# Shaping a minibinder against a DUF3224 protein

The target is a DUF3224 domain-containing protein from the PVC group of bacteria. Its site consists mostly of β-strands, with some adjoining loops, and mixes hydrophobic and charged side chains.

Target sequence: MRLTIEAEVTLTGVFMEKDQIILNYEGEIGKYGHVFFNHKLTPSDSQETKGSFTGFARTVLNDGGSIQGTLSGVWKRSGPNFRIHSLDDAIGIEDQNYVEITVDIITKNGSLKLFNLYEHW

The starting design is an 81-residue minibinder: MSLEEIDYEDLRKFVEENLDKFDPDLSLREYLLQFWQLFFLQNDAFFFDDDDDDSYGFRLLLNMKEIIKEFRKERRRRRRQ

Every structure here is a model, and every effect on binding comes from computation rather than experiment. Each round modifies the best design so far, called the reference, and is compared with it.

## Round 1: R29Y+L33M+L61R

In the binder's helix 2, Arg29 forms a salt bridge with target Asp89, and Leu33 rests on target Ser72 and Leu87. In helix 3, Leu61 meets target Leu87, Tyr98 and Leu117.

For predicted binding, R29Y+L33M+L61R is highly detrimental. The variant cannot be placed reliably, so its contacts are unknown. Putting arginine's charge in a hydrophobic patch is a plausible cause, but the three effects cannot be separated.

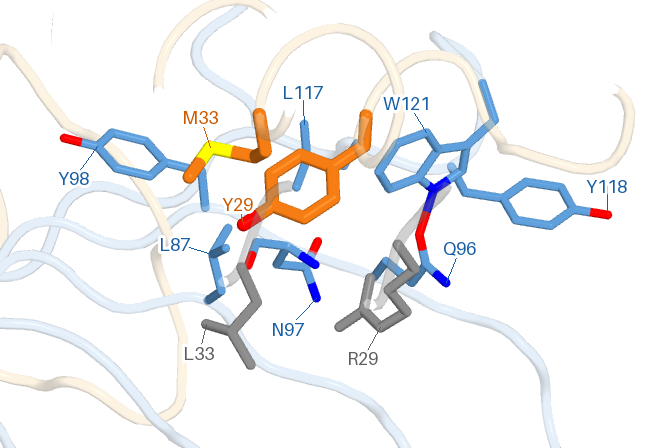
R29Y and L33M overlaid on the reference pose, with old side chains gray, new ones orange and target residues, including Leu87, Gln96 and Trp121, blue. The close-ups each come from a single predicted structure, whose polar contacts are dashed; the text counts only contacts that most of the models share.

## Round 2: D54E

The binder's loop residue Asp54 only grazes target Lys113 and Phe115. With D54E, the design is predicted to bind about as before. Glu54 still brushes Phe115, and keeping the same charge at a marginal position probably changes little.

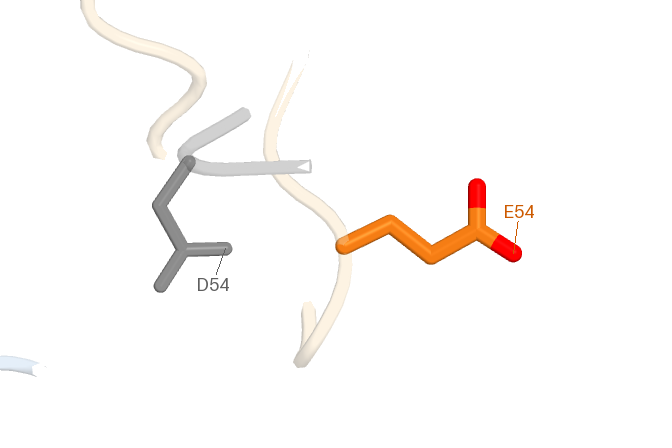
D54E, with the reference binder overlaid on the new pose and no target residue close enough to draw.

## Round 3: D52N

In the same loop, Asp52 makes faint contact with target Lys113. The computed verdict on D52N is neutral. Asn52 has no lasting partner, suggesting that this charge contributes little in the current pose.

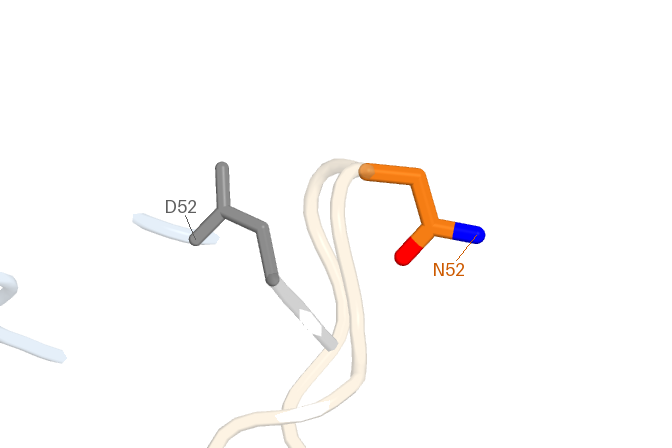
D52N, with the reference binder superposed on the new pose and no target residue in range.

## Round 4: L61Y

Binder Leu61 sits against target Leu87, Tyr98 and Leu117. In terms of modelled binding, L61Y is a step backward from the reference. Tyr61 keeps Leu87 and Leu117 but loses Tyr98. A rigid ring with a polar tip probably fits this patch less well than a compact, branched leucine.

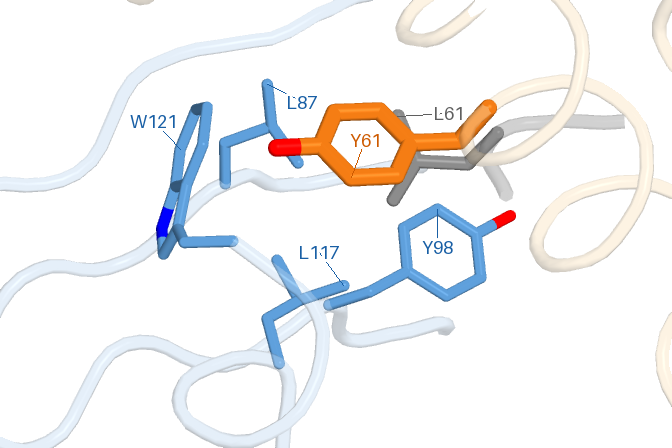
L61Y beside target Leu87, Tyr98, Leu117 and Trp121.

## Round 5: F47V

Phe47, in the binder's loop, just reaches target Arg83. For binding, F47V is predicted to be neutral. Val47 holds no steady contact, and the binder shifts: its Arg29 gains hydrogen bonds to the target backbone, while Leu33, Gln37 and Phe40 give up some packing. These changes may cancel out.

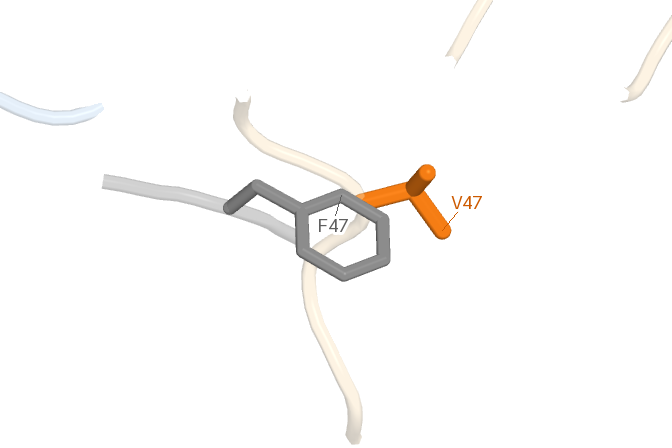
F47V, with the reference binder laid over the new pose and no target residue near enough to show.

## Round 6: Q37F

On binder helix 2, Gln37 lies against target Val74. Q37F is expected to make the design bind worse. Phe37 touches target Gly51 and Ser52 as well as Val74, but binder Leu41 loses Gly51 and binder Lys65 stops packing against target His120. The ring may be displacing its neighbour, so extra contact need not mean a better fit.

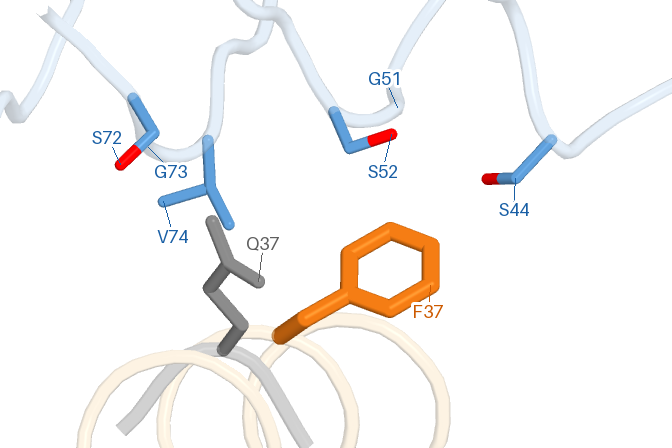
Q37F near target Gly51, Ser52, Ser72 and Val74.

## Round 7: F47Y+D52T+E66D

Binder Phe47 and Asp52 skim target Arg83 and Lys113, respectively, while Glu66 on helix 3 has no regular partner. The prediction for F47Y+D52T+E66D comes back neutral. Tyr47 lightly touches target His85 and Glu100, and the other two make no sustained contact. All three seem peripheral in this pose.

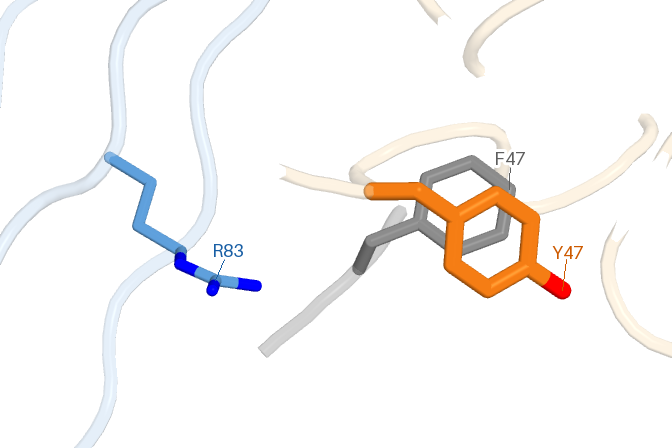
F47Y alongside target Arg83.

## Round 8: R29M

Binder Arg29 leans on target Asp89 and pairs with its charge. In predicted binding, R29M is neither a gain nor a loss. Met29 gives up the salt bridge and settles against target Gln96, Leu117 and Trp121. Packing by the flexible methionine plausibly makes up the difference.

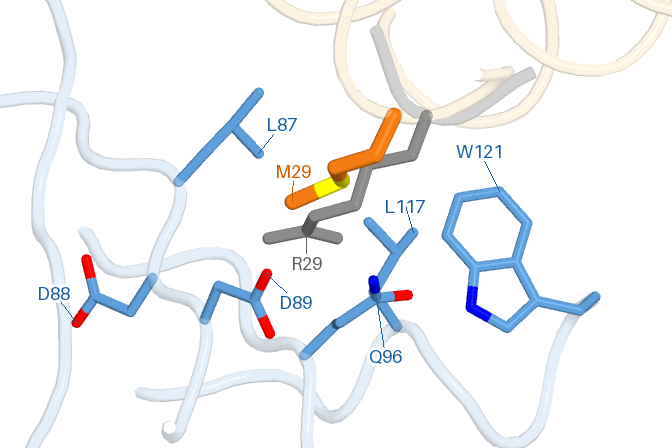
R29M among target Asp89, Gln96, Leu117 and Trp121.

## Round 9: R59K

Arg59, on binder helix 3, has no consistent contact with the target. For computed binding, R59K is neutral. Lys59 reaches target Met1, but touching the end of the chain apparently adds little.

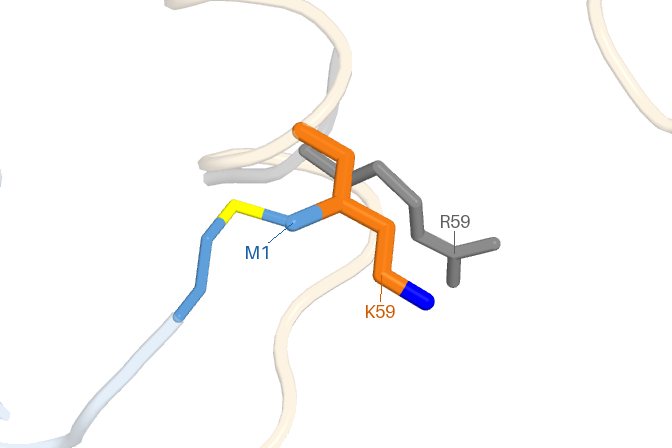
R59K next to target Met1.

## Round 10: F48D

The binder's loop residue Phe48 makes glancing contact with target Arg83. F48D leaves predicted binding about the same, so the starting design remains the reference. Asp48 finds no stable partner, suggesting that neither ring nor charge matters much here.

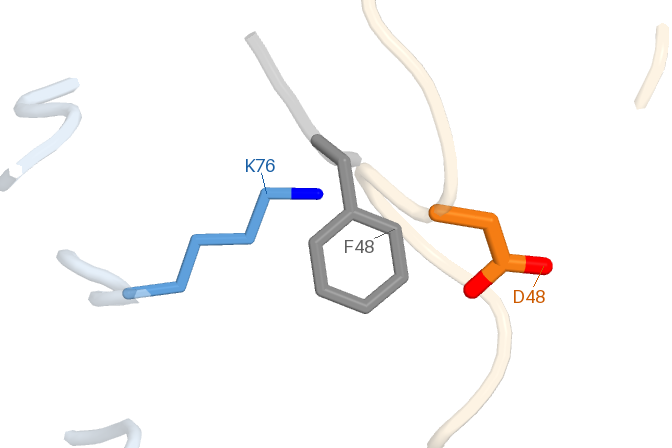
F48D near target Lys76, with the reference binder overlaid on the new pose.

## Round 11: S55P

Ser55, in the loop before binder helix 3, has no steady hold on the target. The computed verdict on S55P is a gain, and the variant becomes the reference.

Pro55 nestles against target Tyr98, Glu100 and Phe115. Proline's ring packs well on aromatic side chains and may also stiffen the loop. The pose shifts too, with binder Arg29 gaining contacts to target Ala90, Glu94 and Gln96. A similar shift is neutral in round 5, which points to the proline itself as the likely benefit.

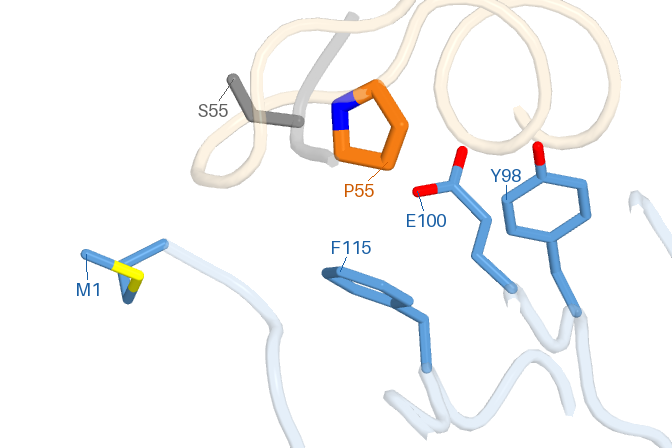
S55P with target Met1, Tyr98, Glu100 and Phe115.

## Round 12: F40Y+F48P+D49E

In the new reference, binder Phe40 on helix 2 only brushes target Val74. In the binder's loop, Phe48 grazes target Lys76, and Asp49 forms a salt bridge with target Arg83.

In modelled binding, F40Y+F48P+D49E improves on the reference, and all three substitutions carry forward. Tyr40 lies across target Ser52, Gly73 and Val74, while Pro48 and Glu49 have no lasting contacts. Glycine leaves room for a ring to approach the strand, so Tyr40 may be helping, but a change in loop shape could also contribute.

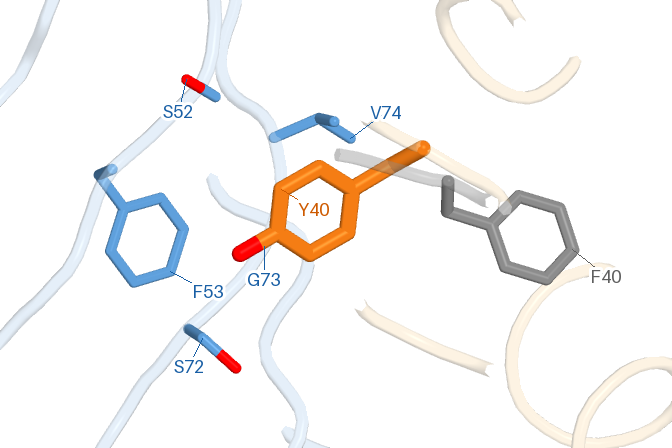
F40Y by target Ser52, Gly73 and Val74.

## Round 13: R29F

Binder Arg29 now pairs with target Asp89 and hydrogen-bonds to the backbone of target Ala90, Ile93 and Asp95, while its own backbone bonds to target Gln96. For predicted binding, R29F is severely detrimental.

Phe29 contacts target Leu87, Asp89, Gln96, Leu117 and Trp121, but the polar network is gone. The pose moves, and binder Trp36 loses its hydrogen bond to the backbone of target Ser72. Methionine may be tolerated in round 8 because it is flexible, or because that earlier pose has fewer bonds to lose.

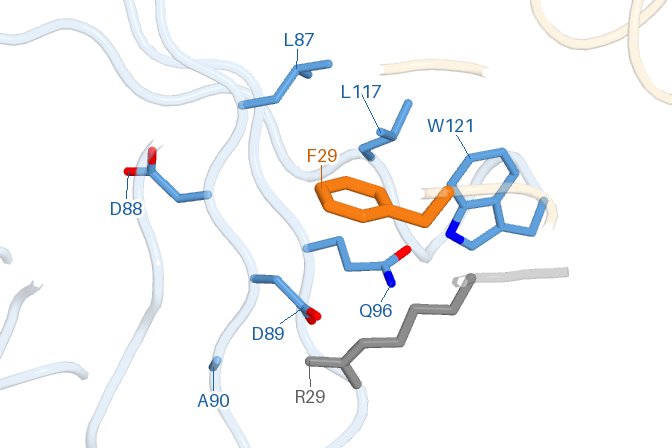
R29F amid target Leu87, Asp89, Ala90, Gln96 and Trp121.

## Round 14: F46E

Phe46, in the binder's loop, rests on target Val74, Trp75 and Lys76. F46E is predicted to make the design bind better, and it joins the reference.

Glu46 forms a salt bridge with target Lys50, and binder Asp52 gains one with target Arg83, although it also nears the like charge of target Glu100. This positively charged part of the site seems to suit an acid better than a hydrophobic ring.

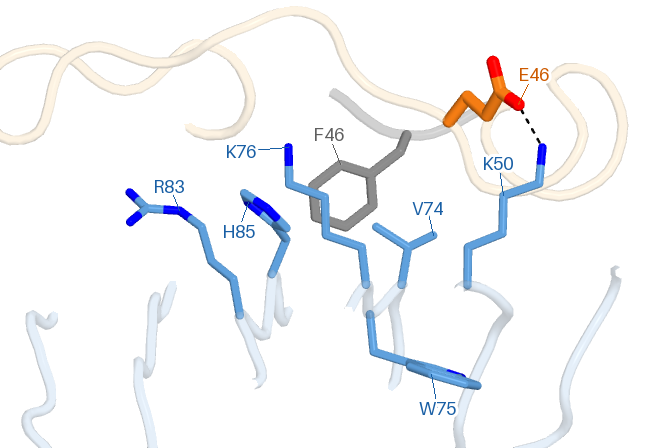
F46E with target Lys50, Val74, Lys76 and Arg83.

## Round 15: R29F+L41F+F58L

Binder Arg29 engages target Asp89, Ala90, Glu94 and Gln96. Further along helix 2, Leu41 scarcely reaches target Ser52, while Phe58 on helix 3 meets target Arg2, Tyr98, Phe115 and Leu117.

The computed verdict on R29F+L41F+F58L is a large loss. Phe29 packs without the salt bridge, Phe41 covers target Gly51, Ser52 and Val74, and Leu58 trades target Arg2 and Leu117 for Met1. The pose shifts as well. Round 13 makes R29F a suspect, though this combination cannot settle the blame.

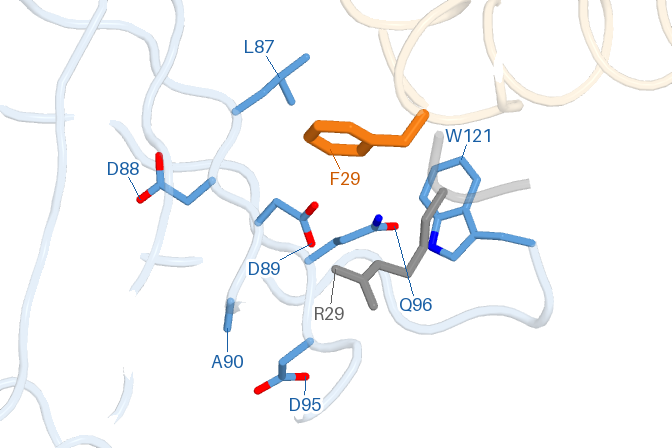
R29F in the triple variant, near target Leu87, Asp89, Gln96 and Trp121.

## Round 16: R29F

Here only binder Arg29 changes, from the same reference in which it engages target Asp89, Ala90, Glu94 and Gln96. In predicted binding, R29F is a long step backward.

Phe29 lies against target Leu87, Asp89, Gln96 and Trp121. As in round 15, the binder shifts, its Trp36 loses the bond to target Ser72, and its Tyr40 leaves target Ser52 and Gly73. R29F alone is thus enough for a large predicted loss, probably because arginine holds helix 2 in position.

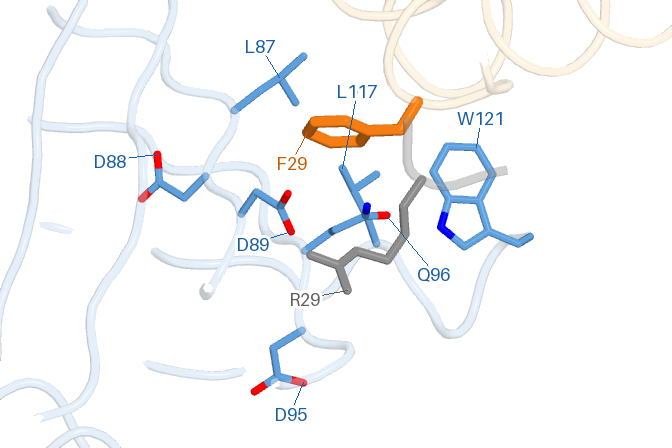
R29F alone, beside target Leu87, Asp89, Gln96 and Trp121.

## The final design

The best design comes from round 14. It carries F40Y+F46E+F48P+D49E+S55P and is predicted to bind far better than the start, with a confidently modelled interface.

Final sequence: MSLEEIDYEDLRKFVEENLDKFDPDLSLREYLLQFWQLFYLQNDAEFPEDDDDDPYGFRLLLNMKEIIKEFRKERRRRRRQ

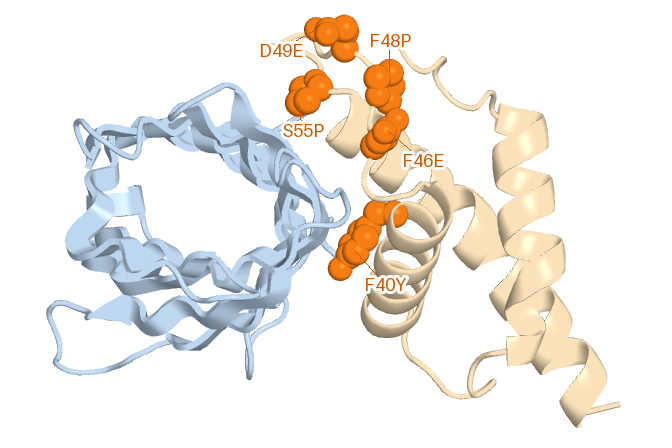
The final complex, with the target pale blue, the binder pale orange and side chains that differ from the start as orange spheres.

## What this target wants from a binder

The predictions favor a hydrophobic centre with charged anchors around it. On helix 2, Leu33 and Trp36 cover target Leu87, and Tyr40 lies over target Gly73 and Val74, although the tyrosine is never tested alone. A proline at 55, together with Phe58 and a compact Leu61, covers the target patch of Tyr98, Phe115 and Leu117.

For the anchors, the final pose favors arginine at binder position 29, which reaches both target Asp89 and nearby backbone. It also favors an acidic binder loop: Asp44 and Glu46 pair with target Lys50, Asp50 and Asp52 with target Arg83, and Asp53 with target Lys113.

The predictions argue against phenylalanine at 29 or 37 and tyrosine at 61, and possibly against a charge at 61. Conservative swaps at marginal positions such as 54 and 59 are expected to gain little.